Q: The target is a KH type-2 domain-containing protein from Eucalyptus, possibly a single domain of it: MARKVVIDLMTEDNTRKAKARTIATSAATDVISTRYVGERGTMLEVIAERIEADTVVGKIRKEAKLRDAKLISVGDQN

The starting design is an antibody Fv: VH: EVQLVQSGAEVKKPGESLKISCKGSGYDFTYSFIGWVRQMPGKGLEWMGIIFYLYLNTRYSPSFQGQVTISADKSITTAYLQWSSLKASDTAMYYCARGVYLAGGYKFDLWGQGTLVTVSS VL: DIVMTQTPLSSPVTLGQPASISCRSSQSLSQYYGNYDLSWLQQRPGQPPRLLIYEASKRASGVPDRFSGSGAGTDFTLKISRVEAEDVGVYYCMQTLQVIPTFGGGTKVEIK

Predicted structure:
């Protein structure tokens, strides 16, 4: 069963957004898709079979230097 | 100067192993990924899988899972596609491509020249 | 897996006339406002693929402005405003929403 995670990156910086997307796609097990969502495109949606959401957010904060990034939701993708 | 250079054409027999390469130059690979694409004679393009340089993790398309191994060596900026036992049906052109994420998606903007693999008795 | 369906399979075109290629995805390719994970590639005879269009409508570097992409959601179009001899080849759409992309079946453009 696929999981859906939404992370608010709290940035419009395209370079940091791209790094965050690479981190999320690489760090989560069996990622199916990633996309930017929300009106300003500041949220990252990750669809994966398995994902440790807090770990991914931590990597984004540290490695993409997005200290304010935060988990918005975790749920099942149907 | 920014390019992907693939290893040369191969003529092999069924059951032999093979490892072909895709060497990148002229850019920073840290947040890049390399995909492998097969084109069978007279046919369209099909994705085989990708490797991300950041953590050296791979993803395979379902029809290629377990059929090939994708790997990379960061120190020489080279990705590999490998078969443990070739079949005649592996005869095809193989391309590598560099992918990068963008603000609204990702793109494969850099393509290797191709490696022709011929597998025959 | 997202299925990409291209039409037509073959597009014979008189030199200097327009060509139009359609691509439909089995699910929406939407990103945030106005962005779509859809690329178009060109493969000239005997050559590797070349990126033409990304994010549905953005031309890649060095691509002539006679190439344009449009569309939204699940329906996308590549147009060549005036076909030149160098435009002969096979054109593929490709979704890039999923980590593993998928190609359309290709459309052969040829001069009649």
């Amino acid at each position: 069963m696929a999981r859906k995670v939404v992370i608010d990156l709290m940035t419009e910086d395209n370079t940091r957004k791209a790094k965050a997307r690479t981190i999320a796609t690489s760090a989560a097990t069996d990622v199916i898709s990633t996309r930017y969502v929300g009106e300003r495109g500041t949220m990252l949606e990750v669809i994966a079979e398995r994902i440790e959401a807090d770990t991914v957010v931590g990597k984004i904060r540290k490695e993409a230097k997005l200290r304010d990034a935060k988990l918005i939701s975790v749920g099942d993708q149907n | 100067e920014v390019q992907l250079v693939q290893s040369g054409a191969e003529v092999k027999k069924p059951g032999e192993s093979l490892k072909i390469s895709c060497k990148g130059s002229g850019y920073d690979f840290t947040y890049s990924f390399i995909g492998w694409v097969r084109q069978m004679p007279g046919k369209g393009l099909e994705w085989m899988g990708i490797i991300f340089y950041l953590y050296l993790n791979t993803r395979y398309s379902p029809s290629f899972q377990g059929q090939v191994t994708i790997s990379a060596d960061k120190s020489i900026t080279t990705a590999y596609l490998q078969w443990s036992s070739l079949k005649a049906s592996d005869t095809a052109m193989y391309y590598c491509a560099r992918g990068v994420y963008l603000a609204g998606g990702y793109k494969f903007d850099l393509w290797g020249q191709g490696t022709l693999v011929t597998v025959s008795s | 897996d997202i299925v990409m369906t291209q039409t037509p399979l073959s597009s014979p075109v008189t030199l200097g006339q327009p060509a139009s290629i359609s691509c439909r995805s089995s699910q929406s390719l939407s990103q945030y406002y106005g962005n779509y994970d859809l690329s178009w590639l060109q493969q000239r005879p005997g050559q590797p693929p070349r990126l033409l269009i990304y994010e549905a409508s953005k031309r890649a570097s060095g691509v002539p402005d006679r190439f344009s992409g449009s569309g939204a959601g699940t329906d996308f179009t590549l147009k060549i405003s005036r076909v030149e001899a160098e435009d002969v080849g096979v054109y593929y759409c490709m979704q890039t929403l999923q980590v593993i992309p998928t190609f359309g079946g290709g459309t052969k453009v040829e001069i009649k």

How does it sit on the target?

A: All structures and outcomes here come from computation, not from experiment. Binder residues carry H: or L: for the heavy or light chain, target residues have no prefix, and numbering is sequential along each chain.

The heavy chain covers a target helix, with H:Tyr31, H:Phe52, H:Leu54, H:Tyr55 and H:Tyr101 lying along the stretch from Ala18 to Ala27. The light chain meets a strand, where L:Val99 and L:Tyr32 form backbone hydrogen bonds with Ile32 and Tyr36, respectively.

Q: The first round combines L:Q31H and L:L97R. Both original residues rest on Arg35, and L:Gln31 also hydrogen-bonds to the Tyr36 backbone. Would the pair tighten or loosen the predicted grip?

A: Loosen it, so the starting design remains the running best. L:His31 touches Arg35 and Tyr36 without that hydrogen bond, while L:Arg97 puts a positive charge beside Arg35. Repulsion is a plausible cause, though the two substitutions are not tested separately.

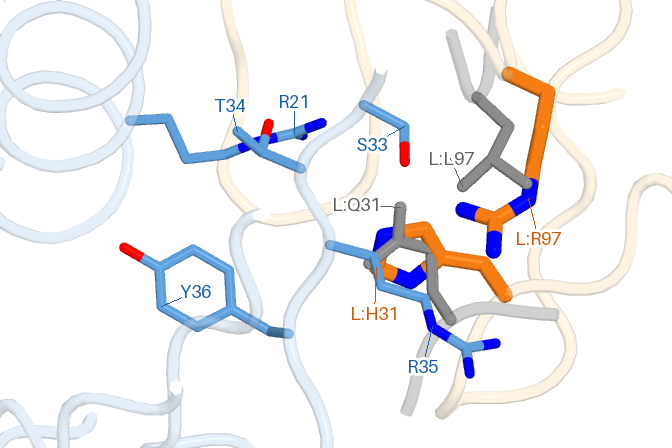
L:Q31H and L:L97R near Arg35 and Tyr36, with old side chains in gray, new ones in orange and target residues in blue. Dashes in these pictures mark polar contacts in a single prediction; the text counts only contacts that most of the models share.

Q: L:Tyr33 only grazes Glu39. Would L:Y33S be expected to mature affinity?

A: No, predicted affinity stays flat, and the tyrosine is retained. Serine makes no lasting contact with the target, which suggests that the ring contributes little here.

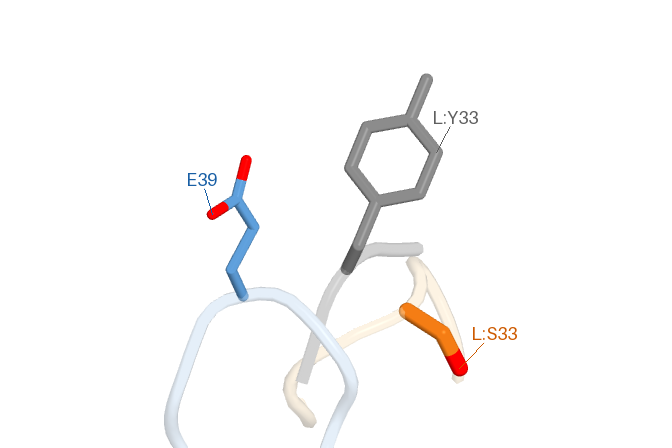
L:Y33S beside the target's Glu39.

Q: L:Leu97 lies against Arg35. Does L:L97W make the modelled binder stick better?

A: Yes, it improves predicted binding and joins the running best. Tryptophan keeps the Arg35 contact and also reaches Ser33. Its broad, uncharged ring probably covers more of the strand, and aromatic faces generally pair well with arginine. Elsewhere, H:Leu54 gains contact with Ser26, and H:Ala103 with Lys17.

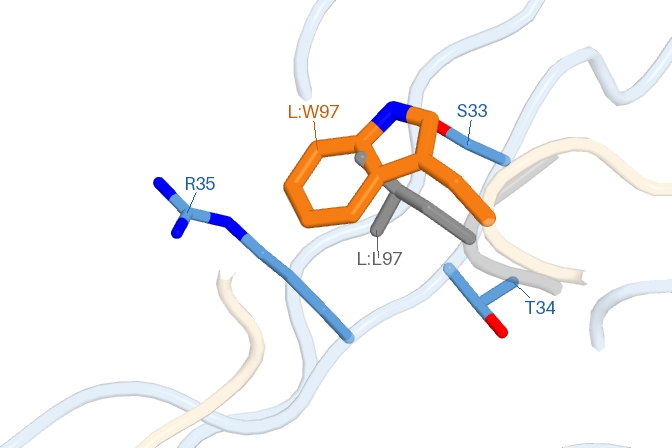
L:L97W with the target's Ser33, Thr34 and Arg35.

Q: H:Tyr101 presses against Arg21, Thr22 and Thr25, and hydrogen-bonds to Thr25. Does H:Y101F give better predicted affinity than the running best has?

A: No, computed affinity is about equal, so tyrosine stays. Phenylalanine touches the same residues without the hydrogen bond, implying that the hydroxyl is dispensable.

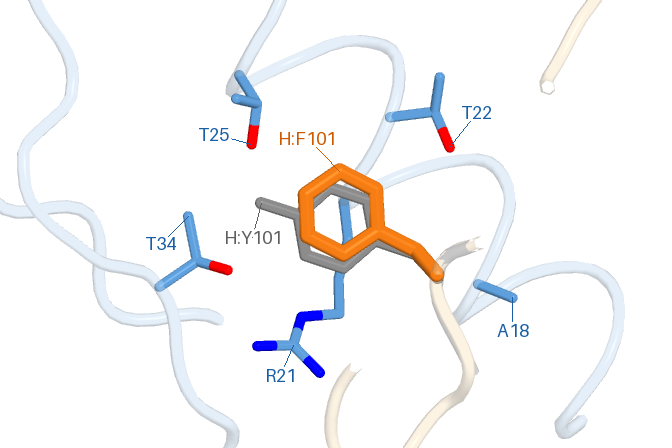
H:Y101F among the target's Arg21, Thr22 and Thr25.

Q: H:Arg59 hydrogen-bonds to the backbone of Thr25 and Ala28 and leans on Asp30. Would H:R59H tighten or loosen the modelled grip?

A: Neither, likely, and the running best is unchanged. Histidine keeps the Thr25 bond and touches Val31 in place of Ala28 and Asp30. The gains and losses may roughly cancel.

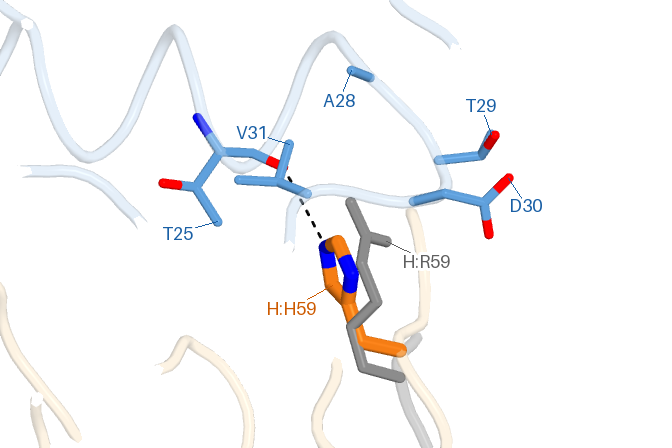
H:R59H near the target's Thr25, Ala28, Asp30 and Val31.

Q: H:Leu54 touches Ile23 and Ser26, while H:Tyr55 covers Ser26, Ala27 and Lys59 and hydrogen-bonds to Glu63. Would H:L54N with H:Y55Q count as affinity-maturing in the predictions?

A: No, the pair sharply erodes predicted affinity and is dropped. H:Asn54 hydrogen-bonds to Ser26 and H:Gln55 rests against it, but their other contacts disappear. Replacing leucine and an aromatic ring with polar amides probably sacrifices too much packing against the helices, though neither substitution can be blamed alone.

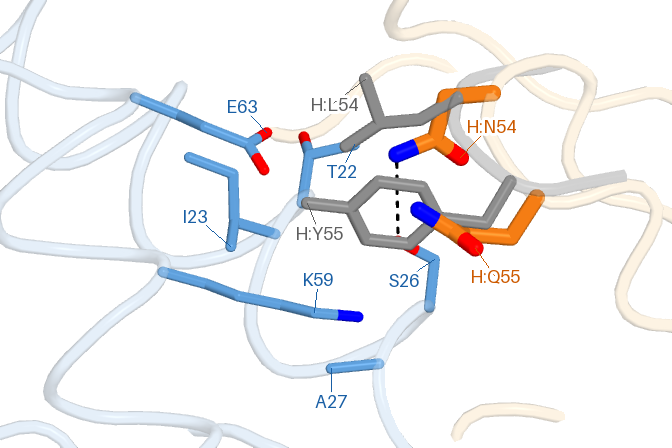
H:L54N and H:Y55Q with the target's Ile23, Ser26, Ala27, Lys59 and Glu63.

Q: H:L54Y replaces that same leucine over Ile23 and Ser26. Is the binder predicted to stick better?

A: No, modelled binding gets worse, so leucine stays. Tyrosine keeps Ile23 and hydrogen-bonds to Glu63, but leaves Ser26, while H:Tyr31 loses its own contact with Ile23. The bulkier ring may disturb neighbouring packing by more than the new bond repays.

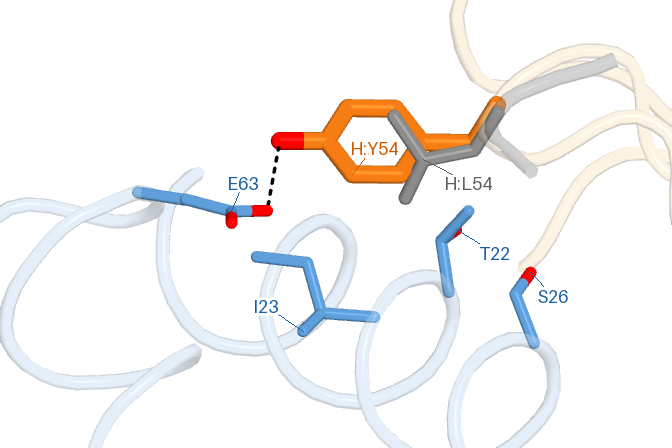
H:L54Y beside the target's Ile23, Ser26 and Glu63.

Q: H:Y55N removes the tyrosine that spans Ser26, Ala27, Lys59 and Glu63. Does it beat the running best on computed affinity?

A: No, predicted affinity is poorer, and the substitution is set aside. Asparagine hydrogen-bonds to the side chain and backbone of Ser26 but reaches none of the others. Local polar bonds seem a poor replacement for the ring's surface and length.

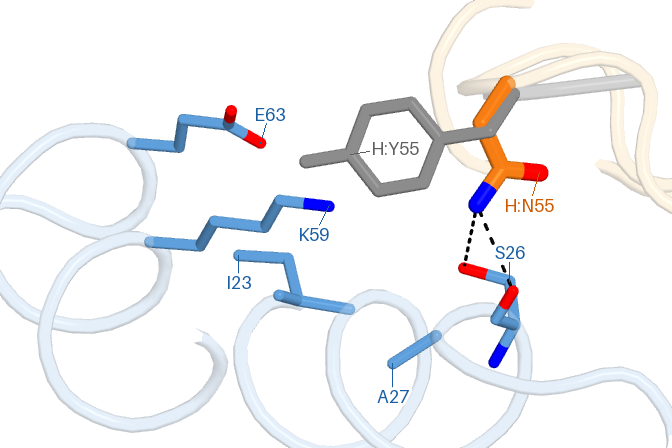
H:Y55N with the target's Ser26, Ala27, Lys59 and Glu63.

Q: H:Ala103 nestles against Asn14 and Lys17. Would H:A103E tighten or loosen the predicted grip?

A: Loosen it, so it is not carried forward. Glutamate merely brushes Asn14 and forms no salt bridge with Lys17, and the H:Gly105 backbone loses its bond to Arg21. A longer, charged side chain may fit badly here despite the positive residues nearby.

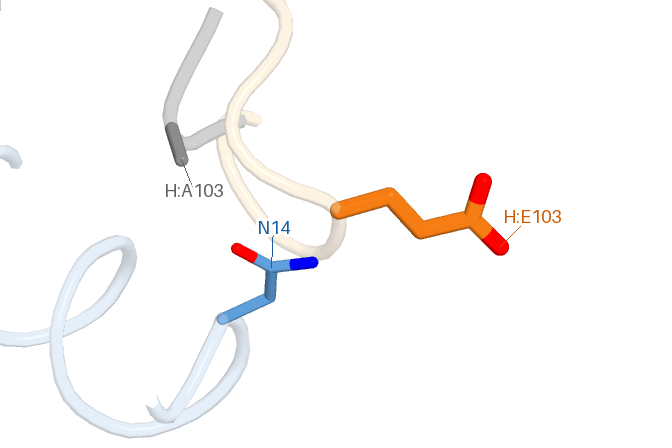
H:A103E near the target's Asn14, with the old binder laid onto the new pose.

Q: H:Tyr31 lies across Lys19, Thr22 and Ile23. Would H:Y31D be expected to mature affinity?

A: No, computed affinity stays level, and tyrosine is kept. Aspartate forms a salt bridge with Lys19 but gives up Thr22 and Ile23, apparently an even trade of packing for charge pairing.

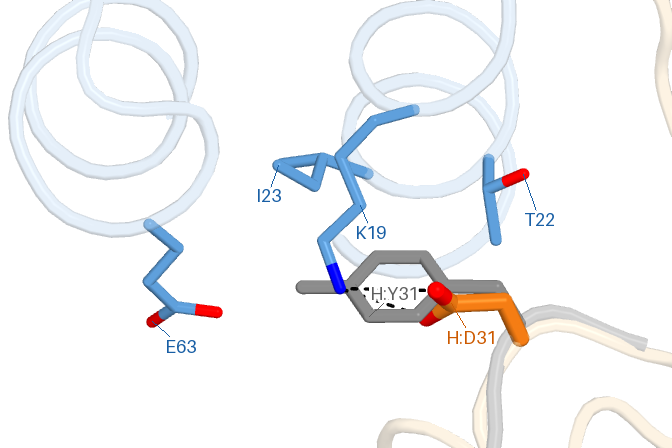
H:Y31D beside the target's Lys19, Thr22 and Ile23.

Q: Combining H:Y31D and H:Y101F changes both that tyrosine and the one over Arg21, Thr22 and Thr25. Does the modelled binder stick better?

A: No, predicted binding stays roughly where it was, and neither is adopted. H:Asp31 pairs with Lys19 and touches Thr22, while H:Phe101 keeps the ring contacts without the Thr25 bond. The two neutral substitutions show no sign of helping each other.

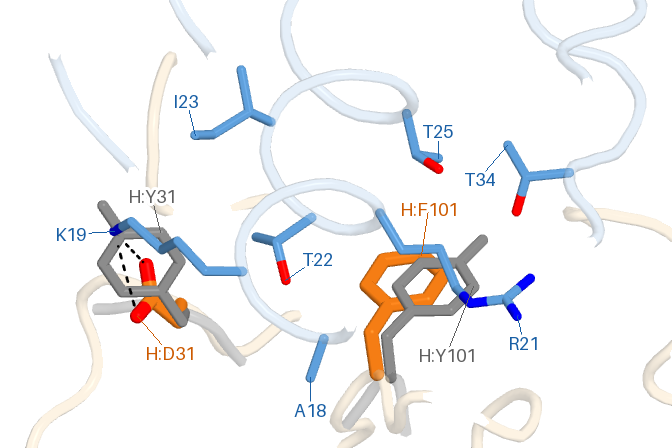
H:Y31D and H:Y101F with the target's Lys19, Arg21, Thr22, Ile23 and Thr25.

Q: H:Y55V puts valine where tyrosine meets Ser26, Ala27, Lys59 and Glu63. Is predicted affinity better than that of the running best?

A: No, it is poorer, so tyrosine remains. Valine touches only Ser26. Since asparagine also falls short, the position seems to need tyrosine's reach, which neither a small polar nor a small hydrophobic side chain supplies.

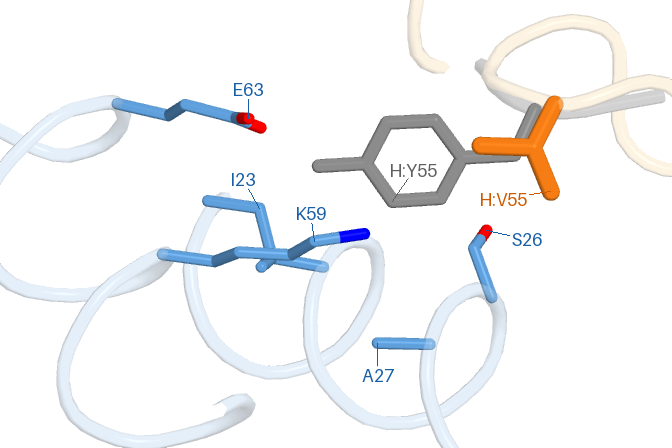
H:Y55V near the target's Ser26, Ala27, Lys59 and Glu63.

Q: H:R59N replaces the arginine that touches Asp30 and bonds to the backbone of Thr25 and Ala28. Would it tighten or loosen the computed grip?

A: Tighten it, and H:R59N joins L:L97W in the running best. Asparagine exchanges those contacts for a hydrogen bond to the Val31 backbone. A compact amide may suit this target loop better than arginine or histidine does, but several contacts elsewhere are lost, and the contacts alone do not explain the gain.

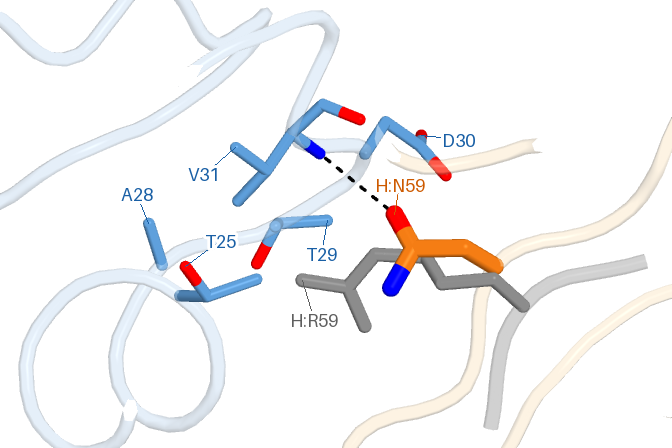
H:R59N beside the target's Thr25, Ala28, Asp30 and Val31.

Q: In this new background, H:Tyr101 still rests on Arg21, Thr22 and Thr25, with its bond to Thr25. Would H:Y101F now be predicted to mature affinity?

A: No, modelled affinity again stays flat, and tyrosine is retained. Phenylalanine preserves the packing, further evidence that the hydroxyl adds little.

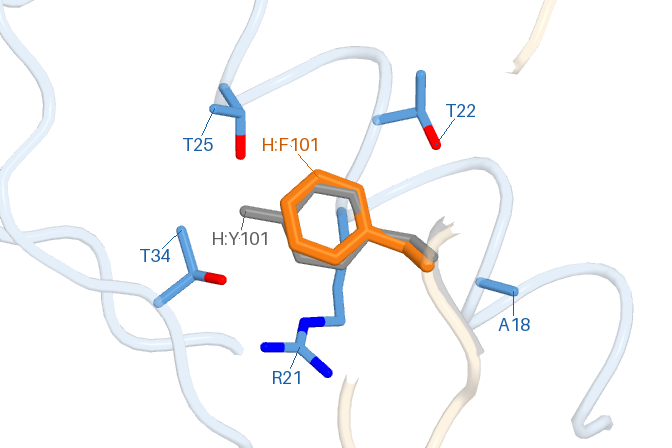
H:Y101F with the target's Arg21, Thr22 and Thr25.

Q: H:Ala103 touches Asn14 and Lys17, and its backbone now bonds to Arg21, while H:Tyr106 has no stable target contact. Do H:A103G and H:Y106V together make the modelled binder stick better?

A: Yes, they improve predicted binding, and both are kept. The H:Gly103 backbone hydrogen-bonds to Lys17, and H:Val106 just skims Arg21. Nearby, the H:Leu102 backbone switches its bond from Arg21 to Tyr36, H:Gly105 regains its bond to Arg21, and H:Tyr101 loses its bond to Thr25. Smaller side chains may let this loop settle more favorably, but the credit cannot be divided between them.

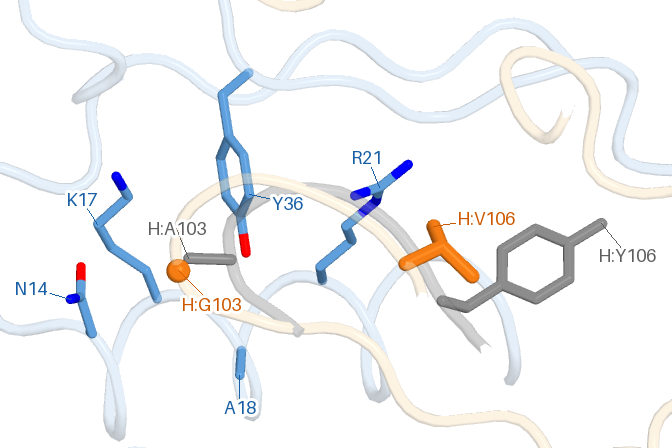
H:A103G and H:Y106V near the target's Asn14, Lys17, Arg21 and Tyr36.

Q: Which design comes out best overall?

A: The one carrying L:L97W, H:R59N, H:A103G and H:Y106V. It is predicted to bind far better than the starting design, with a confidently modelled interface. Its sequence is: VH: EVQLVQSGAEVKKPGESLKISCKGSGYDFTYSFIGWVRQMPGKGLEWMGIIFYLYLNTNYSPSFQGQVTISADKSITTAYLQWSSLKASDTAMYYCARGVYLGGGVKFDLWGQGTLVTVSS VL: DIVMTQTPLSSPVTLGQPASISCRSSQSLSQYYGNYDLSWLQQRPGQPPRLLIYEASKRASGVPDRFSGSGAGTDFTLKISRVEAEDVGVYYCMQTWQVIPTFGGGTKVEIK

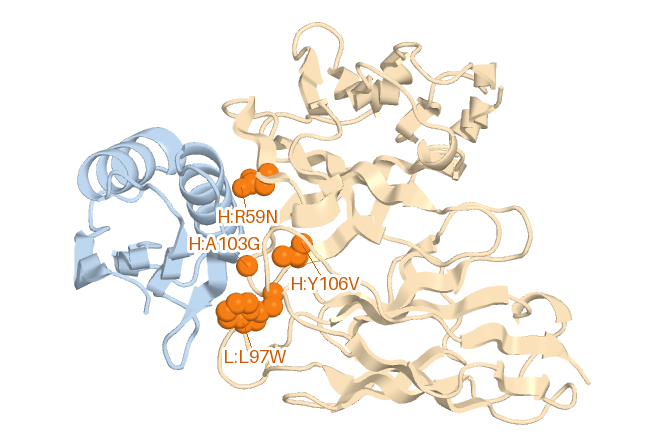
The whole final complex, with the target in pale blue, the binder in pale orange and side chains that differ from the start as orange spheres.

Q: What does this target want from a binder?

A: On the helices, the predictions favor hydrophobic and aromatic packing, especially leucine at H:54 and a tyrosine at H:55 that reaches Lys59 and Glu63. Either tyrosine or phenylalanine serves at H:101, and H:31 accepts tyrosine for packing or aspartate for pairing with Lys19.

Along the strand, they favor tryptophan at L:97 over Ser33 and Arg35. L:Val99 supplies packing and a backbone bond to Ile32, although no round tests it. They also favor asparagine at H:59, bonded to the Val31 backbone, and the combination of glycine at H:103 and valine at H:106, in a loop that engages Lys17, Arg21 and Tyr36 through its backbone.

They argue against shrinking H:Tyr55, enlarging H:Leu54 to tyrosine, placing glutamate at H:103 and, less certainly, putting a positive charge beside Arg35. At H:54 and H:55, new hydrogen bonds do not appear to make up for lost packing.